The starting design was an 84-residue minibinder that lay across the strands and loops of its target, a transcriptional coactivator p15 (PC4) C-terminal domain-containing protein from Pteriomorphia. Binding was never measured, and every structure and outcome described here was computed.

Target sequence, possibly a single domain of the protein: MENARCNIELNNNRFVQAKEWKDQIRIDVREWELKDGKLIPTRKGISLSLNRWKLLTNSFDKLDQALAEQKDHSSHLGENVYSSVQARANCVNIRQYWLPPNETEVVPTRKGITLRPGEYAKLKDVV

Starting binder sequence: DPDIVTYNAAEALGLDDFEFRGGYDAGELRVNRKTRKVELIFRKEDDPGKAERYEFTLKPAESIAEMLDQVDDFLDEIYRRFFQ

Predicted complex (target, then binder):
Amino acid sequence: MENARCNIELNNNRFVQAKEWKDQIRIDVREWELKDGKLIPTRKGISLSLNRWKLLTNSFDKLDQALAEQKDHSSHLGENVYSSVQARANCVNIRQYWLPPNETEVVPTRKGITLRPGEYAKLKDVV
Amino acid sequence: DPDIVTYNAAEALGLDDFEFRGGYDAGELRVNRKTRKVELIFRKEDDPGKAERYEFTLKPAESIAEMLDQVDDFLDEIYRRFFQ
Repeated sequence: MENARCNIELNNNRFVQAKEWKDQIRIDVREWELKDGKLIPTRKGISLSLNRWKLLTNSFDKLDQALAEQKDHSSHLGENVYSSVQARANCVNIRQYWLPPNETEVVPTRKGITLRPGEYAKLKDVV
Repeated sequence: DPDIVTYNAAEALGLDDFEFRGGYDAGELRVNRKTRKVELIFRKEDDPGKAERYEFTLKPAESIAEMLDQVDDFLDEIYRRFFQ
């Protein structure tokens, strides 16, 4: 939690933090766990450059519509990062994908976070 | 080198988290398609000659999902070491 320029709780030990790294702003959305009285970050999260954050916020209207209509949707946030609605699970996913060796299609990695609608709503309020 | 695929470890591991805690630069995840060796390399900001290197060799996998699980288990282990 140190060196954060802003720190906003979404729910269930999930936080949005704006941090500066090498003169660049990064927006970190991540699940934390409490261990021995200290909050420790987990790998369930993702750090977004400011450009990718802007692409995510630009996709909010389409993500909202997909949730309301219970339809799948996916928005590319640059490189192999995507935001998506998984209608069956009723959630918003922000996740790193990767192209395995000798393959032609990207697959999801464990680096990412899946937000319940209420958590997603709080993420939008950070804008 | 056509046998080596390099990924930005910052995106895969949340290297920004490592950088915020430990003062390391963005790292590299290298996968050698021929030898199946996977390397993760982090370099210190104030001493680039000093680096943390981790490696393992992928076991044969029957599916992409099995291969990804091996890589993810490796990455989870390294992440835990940095937050221990």

The binder's third helix brought Asp69, Asp72, Asp73 and Asp76 to a basic patch formed by target Arg43 and Arg110, while binder Ile64, Met67, Leu68 and Val71 covered the nonpolar surface around target Trp98, Pro100 and Pro101. On the second helix, Asp16 and Asp17 paired with target Arg26 and Arg30, and binder Glu19 and Phe20 rested against target Trp21. Each step altered the working design, the best obtained up to that point.

The first step combined p.Leu13Glu with p.Phe83Tyr and gave a poorer predicted binder, which was set aside. Binder Leu13 had grazed target Arg43 and Lys111, and binder Phe83 had rested on target Pro41. Both replacements were more polar, but the variant could not be placed reliably, and neither could be blamed alone.

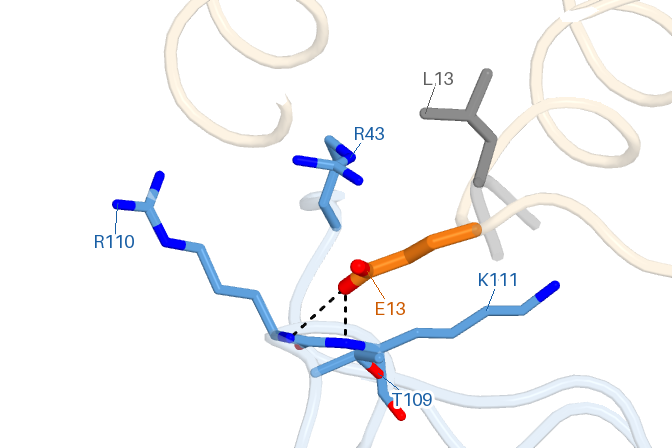
The p.Leu13Glu site, with the old side chain in gray, the new one in orange, and target Arg43, Thr109, Arg110 and Lys111 in blue. In every panel, a dashed line is a polar contact in that particular model; the text goes by what most predictions agree on, which may be fewer bonds.

With p.Glu19Asp, computed binding went down, and the starting design was kept. The glutamate had leaned on target Trp21; the variant had no dependable pose. Aspartate keeps the charge but is a poorer helix former, so it may have unsettled the binder's second helix.

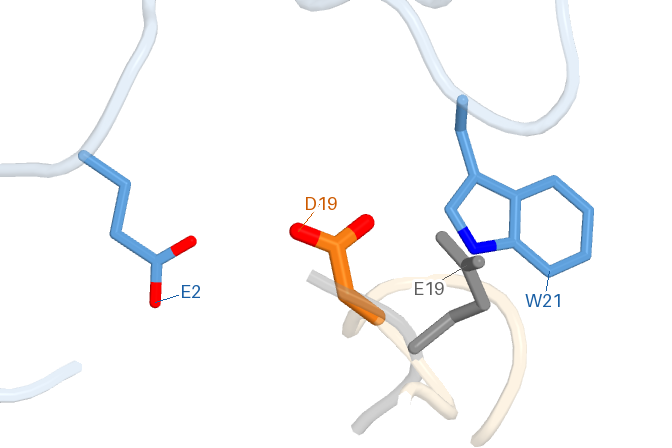
The p.Glu19Asp site with target Glu2 and Trp21.

The pair p.Asp72Asn and p.Tyr79Trp made the modelled interaction much stronger, and both entered the working design. Binder Asp72 had formed salt bridges with target Arg43 and Arg110. The neutral asparagine still lay against Arg110 and now made hydrogen bonds with Arg43, including through backbone. At binder position 79, tryptophan preserved the packing on target Thr42 and Arg43, while the hydrogen bond moved from the backbone of Thr42 to that of target Pro41.

The binder also shifted: its Leu13 gained a backbone hydrogen bond with target Arg43, its Phe18 met target Trp21, and its Glu11 lost a salt bridge with target Arg52. An amide and a broad indole plausibly fitted the target's Arg43 loop better, though their contributions could not be separated.

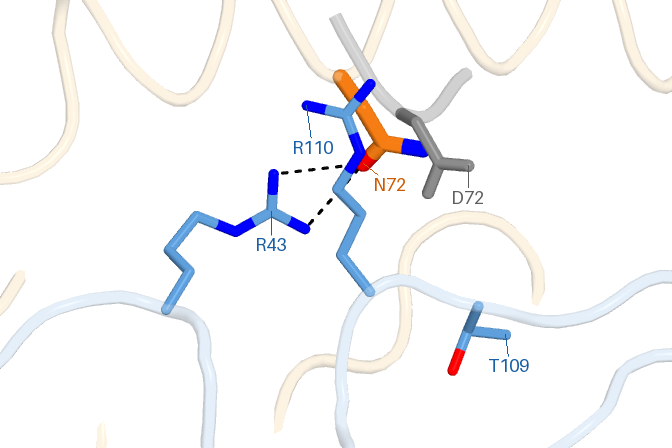
The p.Asp72Asn site with target Arg43, Thr109 and Arg110.

Next, p.Asp69Arg was predicted to be severely damaging and was dropped. The aspartate had formed a salt bridge with target Arg110, which the arginine scarcely reached. The binder moved, and its Phe18 came away from target Trp21. Putting a positive charge beside a target arginine probably turned attraction into repulsion.

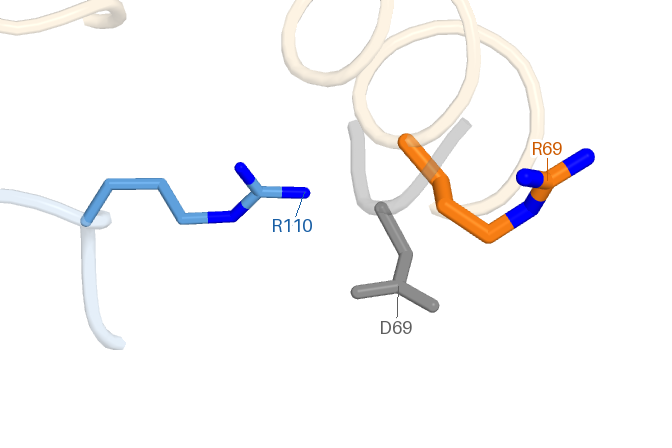
The p.Asp69Arg site with target Arg110.

Computed binding fell sharply with p.Leu75Gln, leaving the working design unchanged. The leucine had packed against target Arg43, and no trustworthy placement emerged for the variant. A polar amide may have been ill suited to this spot on the third helix, where it could lose water without finding hydrogen-bond partners.

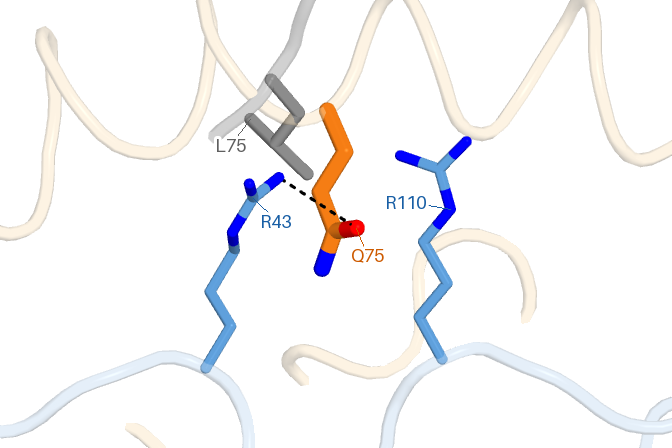
The p.Leu75Gln site with target Arg43 and Arg110.

Together, p.Tyr7Phe and p.Asn72Lys gave a far poorer predicted binder and were not retained. Binder Tyr7 had lain against target Trp98 and Pro101, and binder Asn72 had hydrogen-bonded to target Arg43 beside Arg110. A lysine between those arginines was a likely source of repulsion, but the pose was uncertain, and losing the tyrosine hydroxyl may also have mattered.

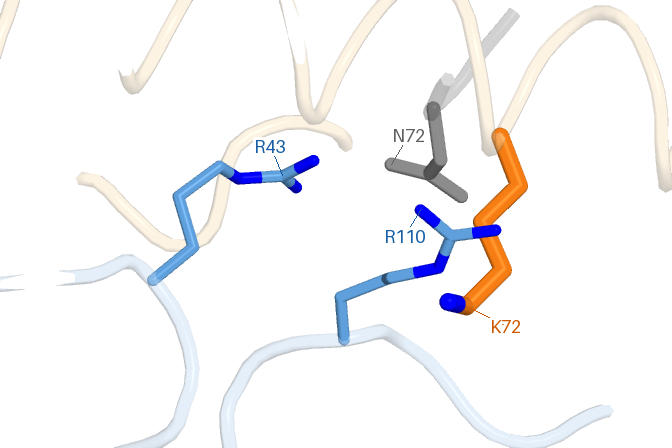
The p.Asn72Lys site with target Arg43 and Arg110, the variant laid onto the earlier design's pose.

The modelled interaction became much weaker with p.Asp16Ala, so the aspartate stayed. It had formed a salt bridge with target Arg26, which a methyl group cannot do. Although the variant's position was unresolved, the result suggested that this acid helped hold the second helix against a basic surface.

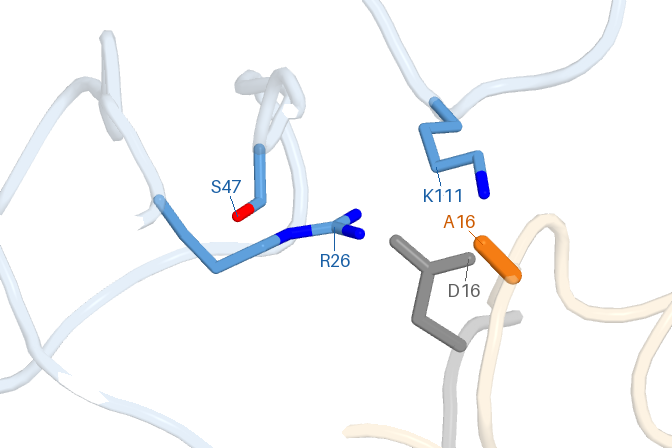
The p.Asp16Ala site with target Arg26, Ser47 and Lys111, the variant superimposed on the earlier design's pose.

When p.Leu13Lys was paired with p.Gln84His, computed binding dropped steeply, and neither was kept. Binder Leu13 had shared a backbone hydrogen bond with target Arg43, whereas the binder's terminal Gln84 had no lasting contact. No reliable complex was obtained. Positive charge near Arg43 offered one explanation, which the paired change could not establish.

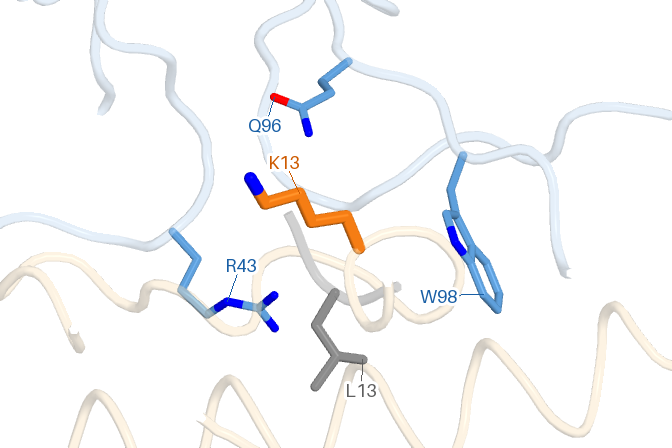
The p.Leu13Lys site with target Arg43, Gln96 and Trp98, the variant laid onto the earlier design's pose.

At the same position, p.Leu13Tyr was predicted to be damaging and was discarded. The backbone hydrogen bond with target Arg43 survived, but the binder shifted. Its Phe18 left target Trp21, while its Asp17 and Glu19 gained salt bridges with target Arg30 and Lys22. The larger ring may have forced a less favorable seating, for which the new ion pairs did not compensate.

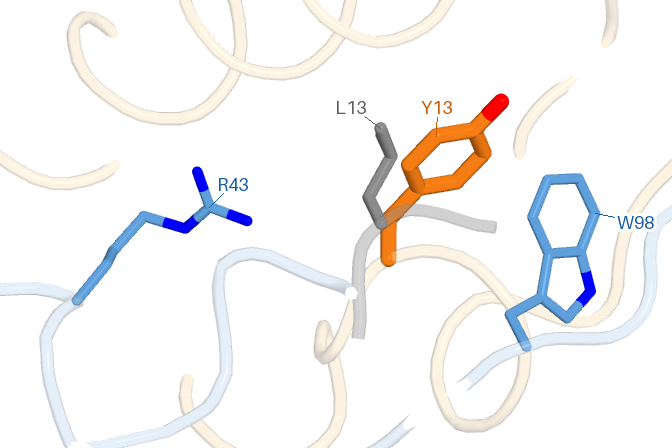
The p.Leu13Tyr site with target Arg43 and Trp98.

A step combining p.Glu11Ile and p.Phe18Ile greatly weakened the modelled interaction and was not carried forward. Binder position 11 only skimmed the surface around target Trp98 with either side chain. Binder Phe18, however, had packed against target Trp21 and Ser47, and in the shifted pose isoleucine merely brushed Trp21. Loss of aromatic packing was the more visible explanation, although either β-branched isoleucine could have strained its helix.

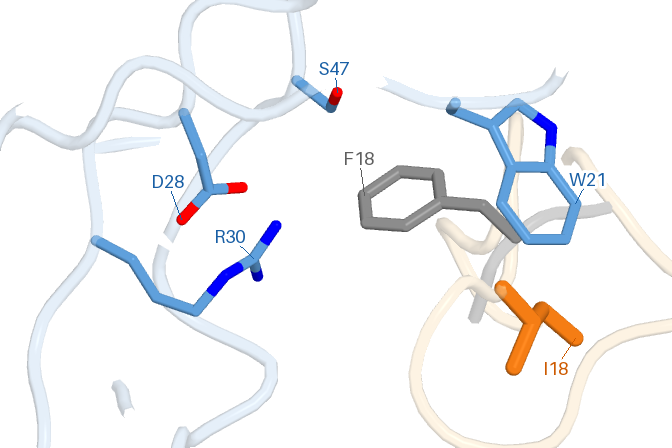
The p.Phe18Ile site with target Trp21, Asp28, Arg30 and Ser47.

The substitution p.Ala12Val yielded a poorer predicted binder, and alanine was retained. Both side chains sat against target Trp98. Binder Glu11 and Ile64 gained contact with that ring, while binder Tyr7 and Ile64 lost touch with target Pro101 and Glu103, respectively. These exchanges did not clearly explain the result; valine's lower helix propensity may have contributed.

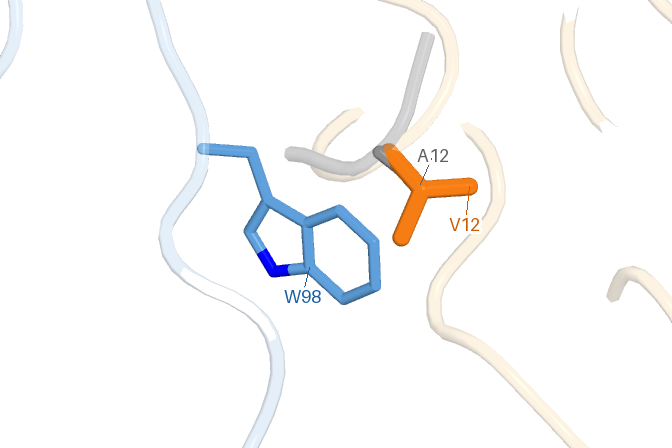
The p.Ala12Val site with target Trp98.

With p.Leu13Ile and p.Arg80Leu, computed binding went far down, and the working design stood. Binder Arg80 had formed a salt bridge with target Glu33, despite lying near target Lys35, and leucine could not replace that pairing. Isoleucine at binder position 13 added branching beside the backbone hydrogen bond with target Arg43. Either might have mattered, and the variant could not be positioned with confidence.

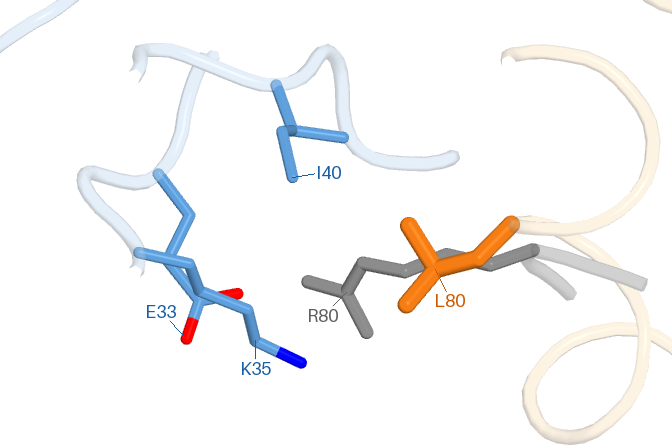
The p.Arg80Leu site with target Glu33, Lys35 and Ile40.

The neighboring substitutions p.Phe20Met and p.Arg21Tyr were predicted to be advantageous, and both were adopted. Neither old side chain had held a steady target contact in the working design. In the adjusted pose, binder Met20 lay on target Trp21, which binder Phe18 had left. Binder Tyr21 hydrogen-bonded to target Lys19 and Asp28 and packed against target Arg30, Trp32 and Pro41, while binder Asp17 gained a salt bridge with that arginine. Tyrosine seemed suited to this mixed surface, offering a ring for packing and a hydroxyl for polar partners, though methionine may have shared the credit.

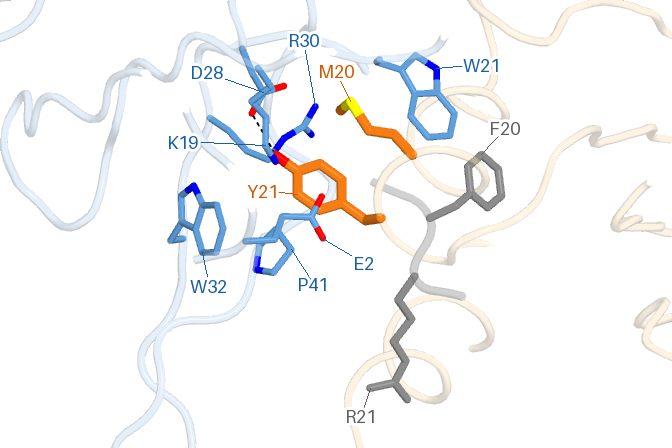
The p.Arg21Tyr and p.Phe20Met sites with target Glu2, Lys19, Trp21, Asp28, Arg30, Trp32 and Pro41, the old binder laid onto the new pose.

Then p.Leu75Ala produced a better predicted binder, which became the working design. Alanine hardly reached target Arg43, where leucine had packed. Elsewhere, binder Ala10 and Glu11 gained backbone hydrogen bonds with target Gln96, binder Tyr7 returned to target Pro101, and the binder's acidic Glu11 and Asp17 no longer crowded target Glu79 and Asp28. A small, helix-favoring residue perhaps allowed better seating. The earlier glutamine result therefore probably reflected added polarity more than the loss of leucine's packing.

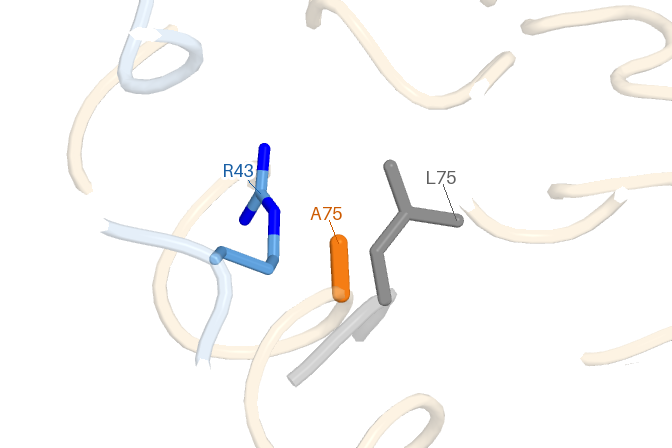
The p.Leu75Ala site with target Arg43.

The modelled interaction weakened with p.Asp69Leu, which was left behind. The salt bridge with target Arg110 gave way to a glancing contact, and binder Glu11 lost its backbone hydrogen bond with target Gln96, although binder Glu19 paired with target Lys22. Since neutral and positive replacements had both fared worse, the negative charge at binder position 69 appeared useful in itself.

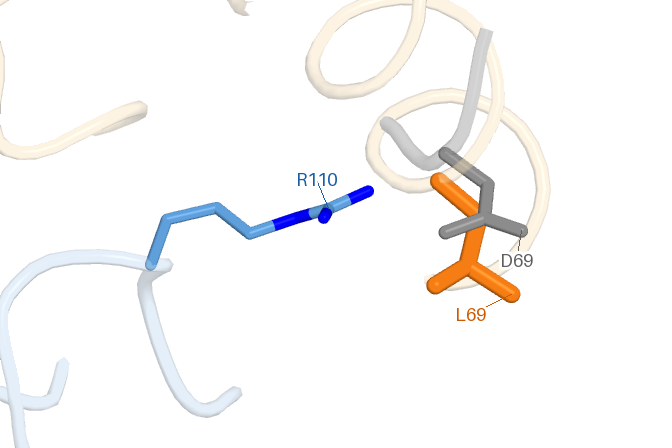
The p.Asp69Leu site with target Arg110.

Combining p.Tyr21Arg with p.Tyr54Phe was predicted to be highly damaging, so both tyrosines stayed. Binder position 54 had no persistent target contact in either form. At binder position 21, arginine still met target Pro41, but it lost the hydrogen bond to target Asp28 and the packing on target Arg30 and Trp32, and brought positive charge near target Lys19 and Arg30. This supported a role for binder Tyr21, without excluding an effect of the other substitution on the fold.

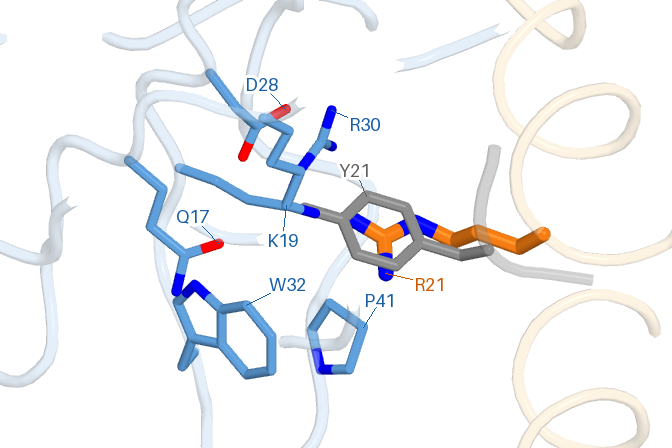
The p.Tyr21Arg site with target Gln17, Lys19, Asp28, Arg30, Trp32 and Pro41.

After p.Glu19Ala, computed binding was essentially unchanged, and the working design kept its glutamate. Alanine gave up the contact with target Trp21, and binder Met20 left target Asp28, while binder Asp17 gained a salt bridge with target Lys111. The glutamate's packing thus seemed dispensable or readily offset, consistent with the earlier aspartate having disturbed the helix.

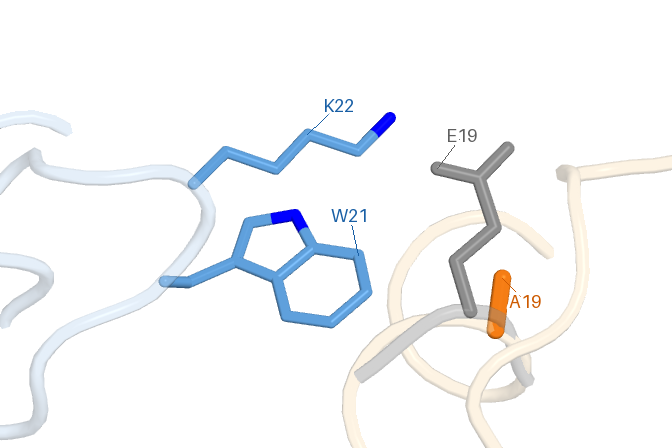
The p.Glu19Ala site with target Trp21 and Lys22.

The substitutions p.Asp17Ser and p.Glu19Ser lowered computed binding and were not adopted. Binder Ser17 only grazed target Arg30, the aspartate's salt-bridge partner, whereas binder Ser19 stayed against target Trp21 and hydrogen-bonded to target Lys22. The backbone hydrogen bonds with target Gln96 also disappeared. Because alanine had been tolerated at binder position 19, the missing charge at position 17 was the likelier cause, though it was not tested alone.

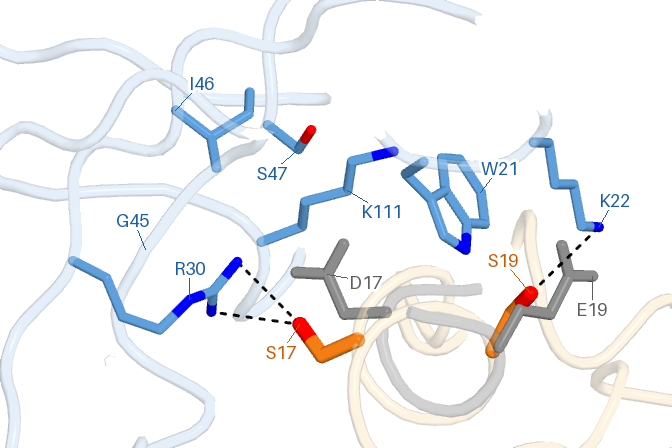
The p.Asp17Ser and p.Glu19Ser sites with target Trp21, Lys22, Arg30, Gly45, Ile46, Ser47 and Lys111.

The best design overall carried p.Phe20Met, p.Arg21Tyr, p.Asp72Asn, p.Leu75Ala and p.Tyr79Trp. It was a far better predicted binder than the starting design, with a confidently modelled interface.

Final binder sequence: DPDIVTYNAAEALGLDDFEMYGGYDAGELRVNRKTRKVELIFRKEDDPGKAERYEFTLKPAESIAEMLDQVNDFADEIWRRFFQ

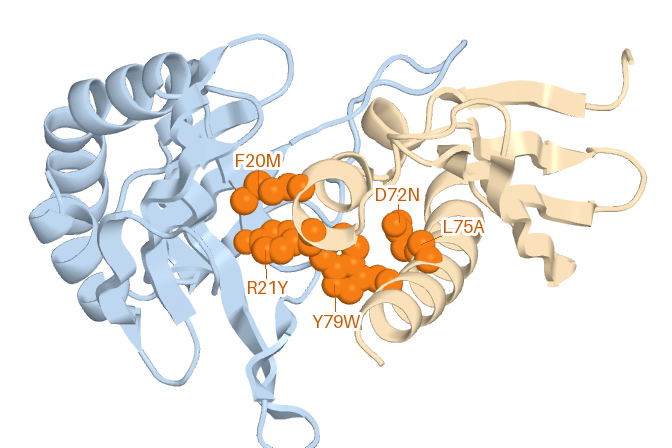
The whole final complex, with the target in pale blue, the binder in pale orange, and the side chains that differ from the start as orange spheres.

The predictions favored a binder that met this target's basic residues with well-placed acids. In the final complex, binder Asp69, Asp73 and Asp76 paired with target Arg110, Asp76 also reached target Arg43, and binder Asp16 and Asp17 paired with target Lys111 and Arg30. Around the target's Arg43 loop, the preferred combination was a neutral hydrogen-bonding amide at binder position 72, a large aromatic at 79 and a small nonpolar residue at 75. On the second helix, methionine at 20 together with tyrosine at 21 suited the surface formed by target Trp21, Asp28, Arg30 and Trp32. Binder Tyr7, Ala12, Ile64 and Leu68 supplied nonpolar cover for target Trp98.

Among single changes to the binder, the predictions disfavored removing the acid at 16 or 69, and introducing glutamine at 75, valine at 12, tyrosine at 13 or aspartate at 19, a position that tolerated alanine. Paired changes argued, less certainly, for keeping binder Leu13, Asp17 and Phe18. The most consistent feature to avoid was positive charge facing the target's arginines and lysines, seen alone at binder position 69 and alongside other substitutions at 13, 21 and 72.